User: What surface does this nanobody cover on its target, a GDSL-type esterase/lipase family protein?

Target: RYGNSFDKTIRTKTYPAIVKSLRAVHKKAPHARVAILTYPWILPKKTGCFPSMPVAKGDVPYLRNEQATLNSAVVRAAKKTHSVAVNLNGVSNGHDACKKAGVRWIEPVIGGSNPVIVHPNPLGERRMAKQAEKVLHLH

Starting nanobody: EVQLVESGGGLVQPGGSLRLSCVGSGRILEIYSTGWYRQAPGQEPEFLARIETDGDTNYADSVKGRFTISRDLAKSTVYLQMDYLKPEDTAVYYCNARNLLIFYFAWGQGTQVTVSS

This is the structural model for those sequences.
Amino acid sequence: RYGNSFDKTIRTKTYPAIVKSLRAVHKKAPHARVAILTYPWILPKKTGCFPSMPVAKGDVPYLRNEQATLNSAVVRAAKKTHSVAVNLNGVSNGHDACKKAGVRWIEPVIGGSNPVIVHPNPLGERRMAKQAEKVLHLH
Amino acid sequence: EVQLVESGGGLVQPGGSLRLSCVGSGRILEIYSTGWYRQAPGQEPEFLARIETDGDTNYADSVKGRFTISRDLAKSTVYLQMDYLKPEDTAVYYCNARNLLIFYFAWGQGTQVTVSS
Repeated sequence: RYGNSFDKTIRTKTYPAIVKSLRAVHKKAPHARVAILTYPWILPKKTGCFPSMPVAKGDVPYLRNEQATLNSAVVRAAKKTHSVAVNLNGVSNGHDACKKAGVRWIEPVIGGSNPVIVHPNPLGERRMAKQAEKVLHLH
Repeated sequence: EVQLVESGGGLVQPGGSLRLSCVGSGRILEIYSTGWYRQAPGQEPEFLARIETDGDTNYADSVKGRFTISRDLAKSTVYLQMDYLKPEDTAVYYCNARNLLIFYFAWGQGTQVTVSS
């Protein structure tokens, strides 16, 4: 139905590119701790919020699963390169763009913007930073 | 910025055929997964077909065997060949481009398809 073309791209191109980038950072900063963050969940597991997020209802579970695959590649690349993975899958659950203001970490499209580029909002940025501090044992 | 322009819609009799075109700006077919959706008034868009950057295609069960997605990379154009059209296929047809690695989604303006006697 949806095939596995995106999963193949992540495995054969995206994951190796992340590994290469992390190795380059380690080479340039051999005494630093290197951390990489996954992205917060953009969509819920099942039911989206068209048109606020301009994703067809039937695509939502597939796109959620594709983000899970991407986030897994980030975590695996961190392990491979002795970098720290800041995995947001757990803490960002329930904070996708389809949630209410004050709950969501990702802003939905307001006014039917086209094209859509998805970004964390200020709450999301603070919570991502808080999770990174926790994982890196910073206070 | 990705721009998408659909064309080829019109009035057709039941059992007839139409070919829709979606012209994208630049080399978008090498970067963005491109698909076709349709929308009847008061409804959410329905997925029809998608072609990935590597050329893999996927179809909704409702149109499999009747609709064919294809592309011409040199022209930055994606096509939807629609055969054996039924009155139920009447809708506005939209082209969509997306890239999940950069969280990017774009829609065209739509082209009307009407299947009627």

Reply: It covers a patch of helices and loops, including the target's helical Phe6, Asp59, Leu63 and Glu66 and its loop from Asn114 to Val118. The binder's CDR3 makes most of the contacts, flanked by CDR2 and the framework. All structures and binding effects here are inferred by computation, not measured. Numbering runs sequentially along each chain, without an antibody scheme.

User: What happens to binding in the variant with binder swaps Ile102 to Phe and Ala106 to Glu?

Reply: It likely falls sharply. In the parent sequence, the best design so far, Ile102 grazes target Ile117 and Ala106 rests against target Pro115. The variant has no reliable pose. A charge beside that nonpolar proline may be unwelcome, but the bulkier Phe could also be responsible.

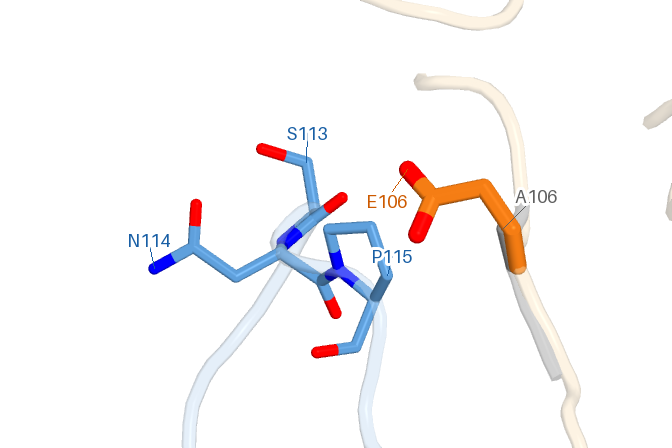
Binder Ala106 to Glu near target Ser113, Asn114 and Pro115, with the old side chain gray, the new one orange and target residues blue. The close-ups each come from a single predicted structure, whose polar contacts are dashed; a bond that most other predictions lack is treated as absent in the text.

User: Judge Asn58 to Lys, Tyr104 to Gly and Phe105 to Asn: does binding drop?

Reply: Yes, predicted binding drops steeply, with no convincing placement. The binder gives up rings that cover target Pro115, Val116 and Ile117, plausibly weakening its grip on that loop. It also loses Asn58, which hydrogen-bonds to target Gly3's backbone.

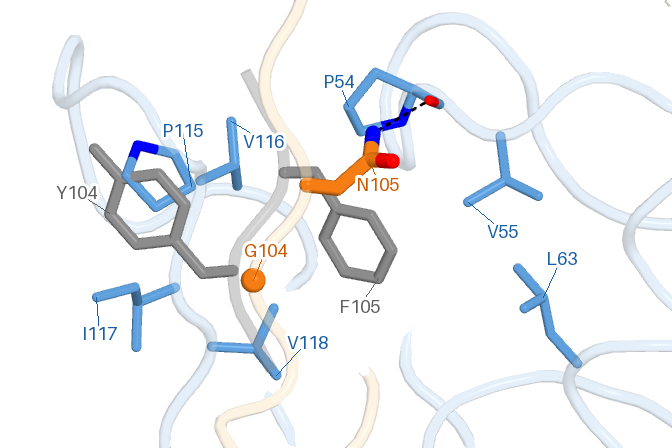
Binder Phe105 to Asn and Tyr104 to Gly near target Pro115, Val116 and Ile117.

User: Say whether Asn58 to Phe with Arg98 to Asn hurts or helps.

Reply: It hurts predicted binding badly, leaving the pose uncertain. Binder Arg98 forms a salt bridge with target Asp59 and leans on Leu63. Short, neutral Asn cannot replace that bridge, though the other swap may contribute.

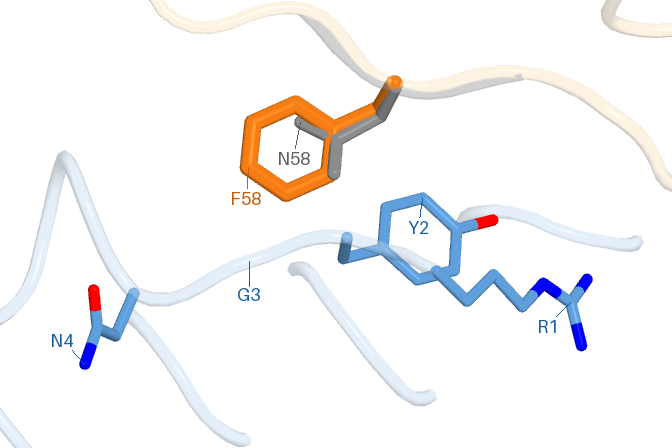
Binder Asn58 to Phe, laid onto the earlier pose, near target Tyr2 and Gly3.

User: Which direction does affinity move with Ser33 to Val, Asp56 to Glu and Tyr104 to Phe?

Reply: It is expected to stay about level, so the parent sequence stands. Binder Phe104 keeps target Pro115 but not Ile117, Glu56 only brushes target Asn4 and Ser5, and position 33 still lacks a steady partner. New framework packing on target Phe50 and Ala56 may offset lost hydrogen bonds to Asp59 and Ser5.

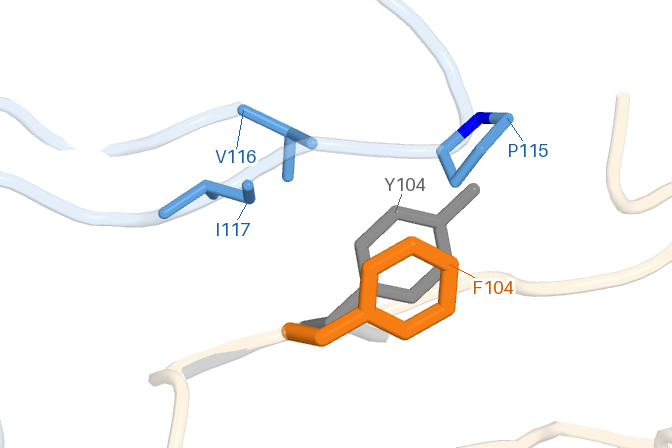
Binder Tyr104 to Phe near target Pro115 and Ile117.

User: Suppose I introduce Asp56 to Asn, Leu100 to Val and Phe105 to Ile. What happens?

Reply: Modelled binding increases, making this the parent sequence. Binder Val100 retains target Phe6, Leu63 and Glu66, while Ile105 retains the packing and backbone hydrogen bond with target Val116, so smaller nonpolar groups seem sufficient. Binder Asn56 lets go of target Ser5, and contacts elsewhere come and go. No single swap can take the credit.

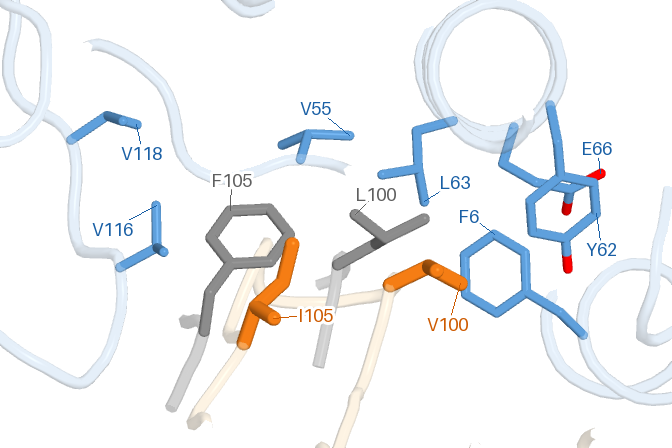
Binder Phe105 to Ile and Leu100 to Val near target Phe6, Leu63 and Val116.

User: Is combining Tyr104 to Val, Ile105 to Val and Ala106 to Gly harmful or helpful?

Reply: Very harmful, the prediction suggests, and no dependable pose emerges. All three swaps shrink side chains lying against target Pro115 or Val116. Reduced packing and glycine's flexibility may loosen this stretch of CDR3.

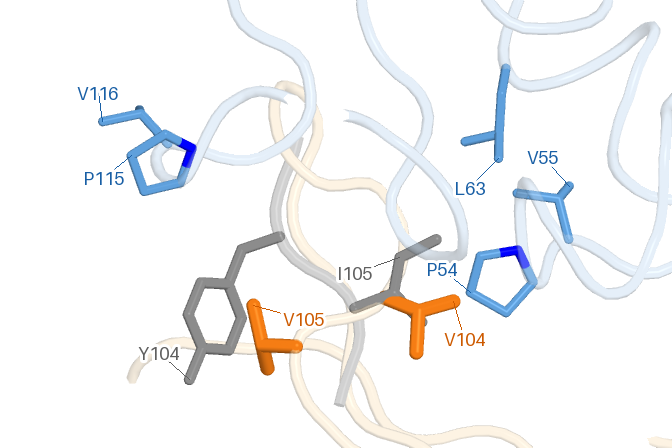
Binder Ile105 to Val and Tyr104 to Val near target Pro115 and Val116.

User: What happens with Asp54 to Glu, Asn58 to Asp and Ile105 to Leu?

Reply: Binding likely goes down. Binder Glu54 gains a salt bridge to target Lys13, Leu105 adds target Val55, and position 58 remains marginal. Binder Val100 loses target Glu66, but overall the contacts do not explain the decline.

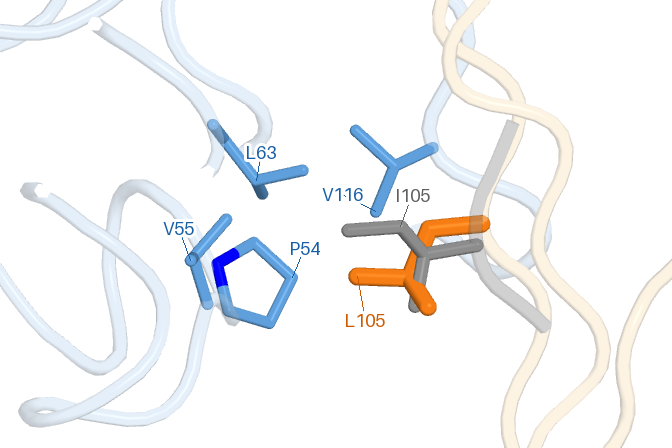
Binder Ile105 to Leu near target Val55 and Val116.

User: Judge the Asn99 to Lys variant: does binding drop?

Reply: No, it is predicted to climb, and Lys99 joins the parent sequence. Neither side chain steadily touches the target, so the benefit may be indirect. Nearby, binder Leu101 regains target Leu70 while binder Arg98 leaves target Tyr62.

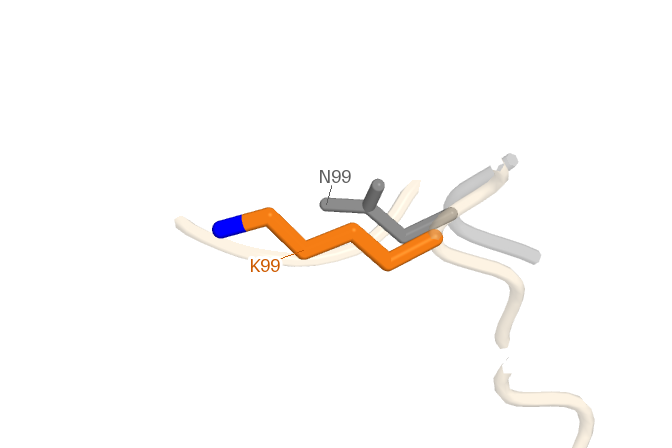
Binder Asn99 to Lys, with no target residue close enough to draw.

User: Say whether Phe103 to Tyr hurts or helps.

Reply: It greatly hurts computed binding, and the binder cannot be placed confidently. Its Phe103 sits among target Ile42, Leu43, Met53 and Val118. In those oily surroundings, an added hydroxyl may shed water without finding a hydrogen-bond partner.

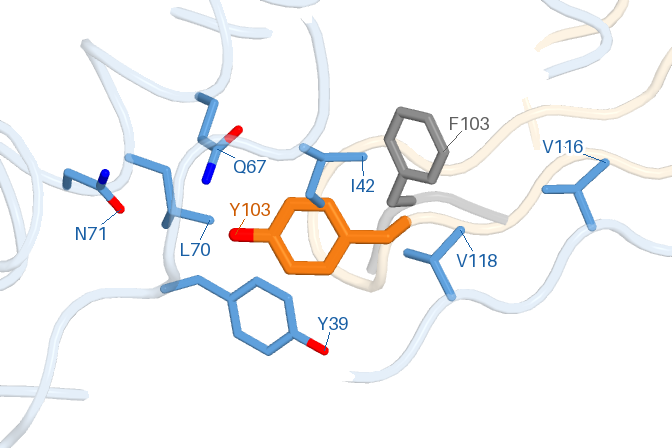
Binder Phe103 to Tyr near target Tyr39, Ile42 and Val118.

User: Which direction does affinity move with Val100 to Leu, Phe103 to Tyr and Ile105 to Pro?

Reply: Upward, by prediction, and this becomes the parent sequence. The pose shifts: binder Tyr103 now meets target Ile42, Leu63, Glu66 and Gln67, a more polar setting that may explain why Tyr is tolerated here but not alone. Binder Pro105, lacking a backbone NH, gives up the hydrogen bond to target Val116 and rests on Val55. Binder Leu100 trades target Leu63 for Thr9, and binder Arg98 moves its salt bridge from target Asp59 to Glu66.

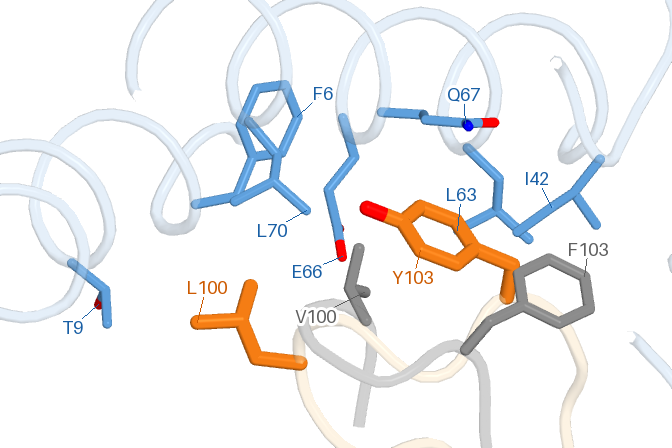
Binder Phe103 to Tyr and Val100 to Leu near target Phe6, Ile42, Glu66 and Gln67.

User: Suppose I introduce Ile31 to Asp and Asn58 to Ile. What happens?

Reply: Predicted binding increases, and both swaps carry forward. Where binder Asn58 only skims the surface, Ile58 packs against target Arg1 and Tyr2, plausibly suiting their aliphatic stem and ring. In CDR1, Asp31 gains a faint contact with target Phe6. Either swap could supply the benefit.

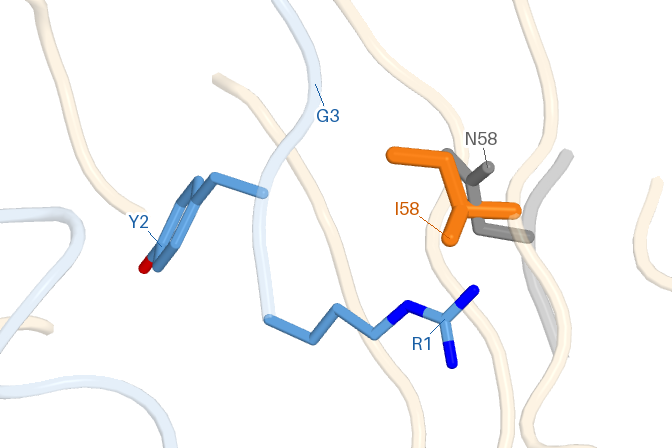
Binder Asn58 to Ile near target Arg1, Tyr2 and Gly3.

User: Is combining Asp54 to Ser, Leu101 to Tyr and Tyr103 to His harmful or helpful?

Reply: Strongly harmful, as modelled. Binder position 101 exchanges target Leu70 and a backbone hydrogen bond to Glu66 for Phe6 and a hydrogen bond to Thr14. The smaller His103 loses target Leu63 and Glu66, and Ser54 loses a slight touch on target Ser5. Releasing the helix around Glu66 may be the main cost.

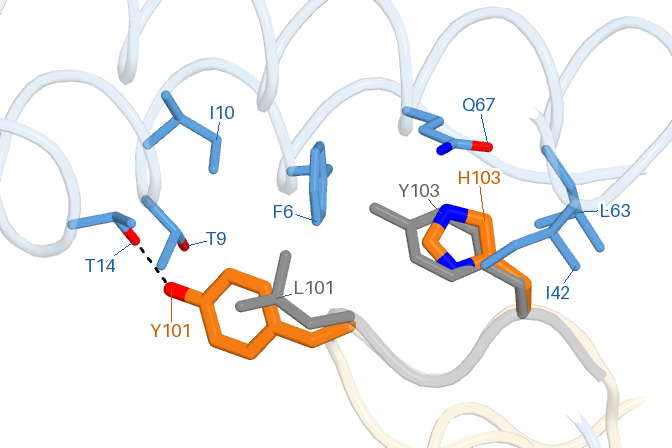
Binder Tyr103 to His and Leu101 to Tyr near target Phe6, Thr14, Ile42 and Gln67.

User: What happens with Asp54 to Tyr, Arg98 to Leu and Leu100 to Trp?

Reply: Binding likely goes far down. Binder Tyr54 packs against target Ser5 and Lys8, and Trp100 adds target Thr14. However, Leu98 cannot make arginine's salt bridge to target Glu66 or hydrogen bond to Tyr2. Extra bulk seemingly fails to replace those polar links.

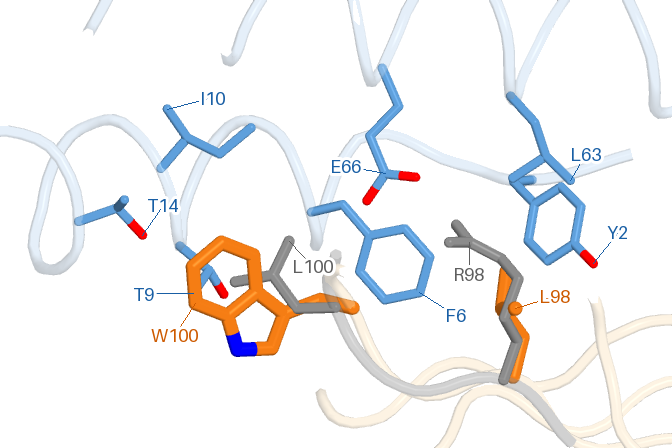
Binder Leu100 to Trp and Arg98 to Leu near target Tyr2, Phe6, Thr14 and Glu66.

User: Judge Glu52 to His with Pro105 to Leu: does binding drop?

Reply: Yes, computed binding drops heavily. Binder Glu52 hydrogen-bonds to target Gly3's backbone and Pro105 touches target Val55, but neither replacement holds a steady contact. The pose shifts, and binder Arg50 loses its hydrogen bonds to target Arg1 and Tyr2. Either swap might trigger this.

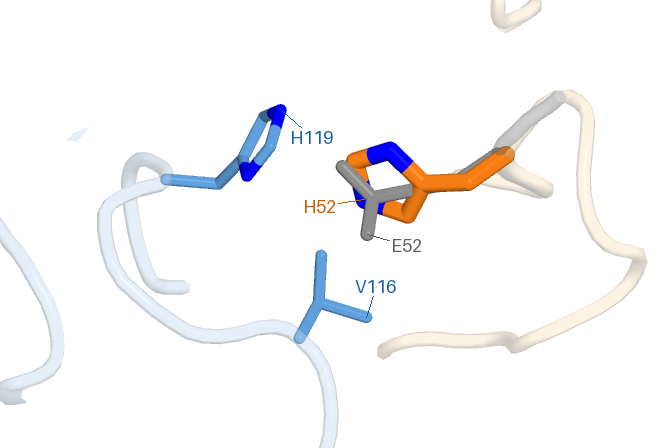
Binder Glu52 to His, with the old binder laid onto the new pose, near target Val116 and His119.

User: Say whether Ile58 to Asn with Pro105 to Val hurts or helps.

Reply: It hurts expected binding severely, with no trustworthy pose. The binder loses the isoleucine against target Arg1 and Tyr2 and the proline against Val55. Less CDR2 packing and a floppier CDR3 are both plausible causes.

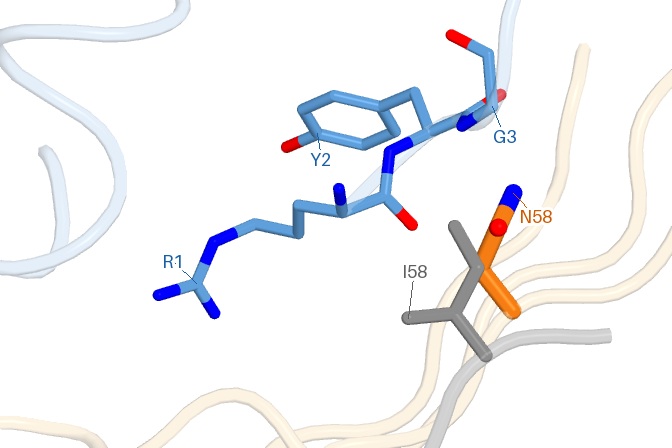
Binder Ile58 to Asn near target Arg1, Tyr2 and Gly3.

User: Which design comes out best overall?

Reply: This one: EVQLVESGGGLVQPGGSLRLSCVGSGRILEDYSTGWYRQAPGQEPEFLARIETDGNTIYADSVKGRFTISRDLAKSTVYLQMDYLKPEDTAVYYCNARKLLIYYPAWGQGTQVTVSS

It carries Ile31 to Asp, Asp56 to Asn, Asn58 to Ile, Asn99 to Lys, Phe103 to Tyr and Phe105 to Pro, with Leu100 restored. Its predicted binding is far better than the start's, and its interface is confidently modelled.

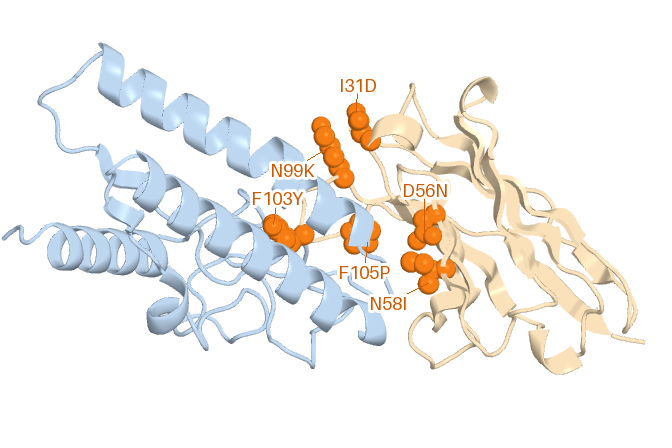
The final complex, with the target pale blue, the binder pale orange and side chains that differ from the start as orange spheres.

User: What does this target want from a binder?

Reply: In CDR3, the predictions favor a positive Arg98 linking target Tyr2 and Glu66, aliphatic residues at 100 and 101 against target Phe6 and Leu70, and Tyr103 paired with compact Pro105. Binder Tyr104 covers target Pro54, Val109 and Val118, while Lys99 appears to help indirectly.

In CDR2, they favor Arg50 and Glu52 hydrogen-bonding to the target's first three residues, with nonpolar Ile58 alongside. Framework aromatics Tyr37 and Trp107 add hydrogen bonds to target Asp59 and Pro54.

They disfavor variants that remove Arg98's charge, trim positions 104 to 106 together, or replace Glu52 or Pro105, though each lesson rests on combined swaps. They also disfavor a hydroxyl at 103 while that ring occupies the oily site.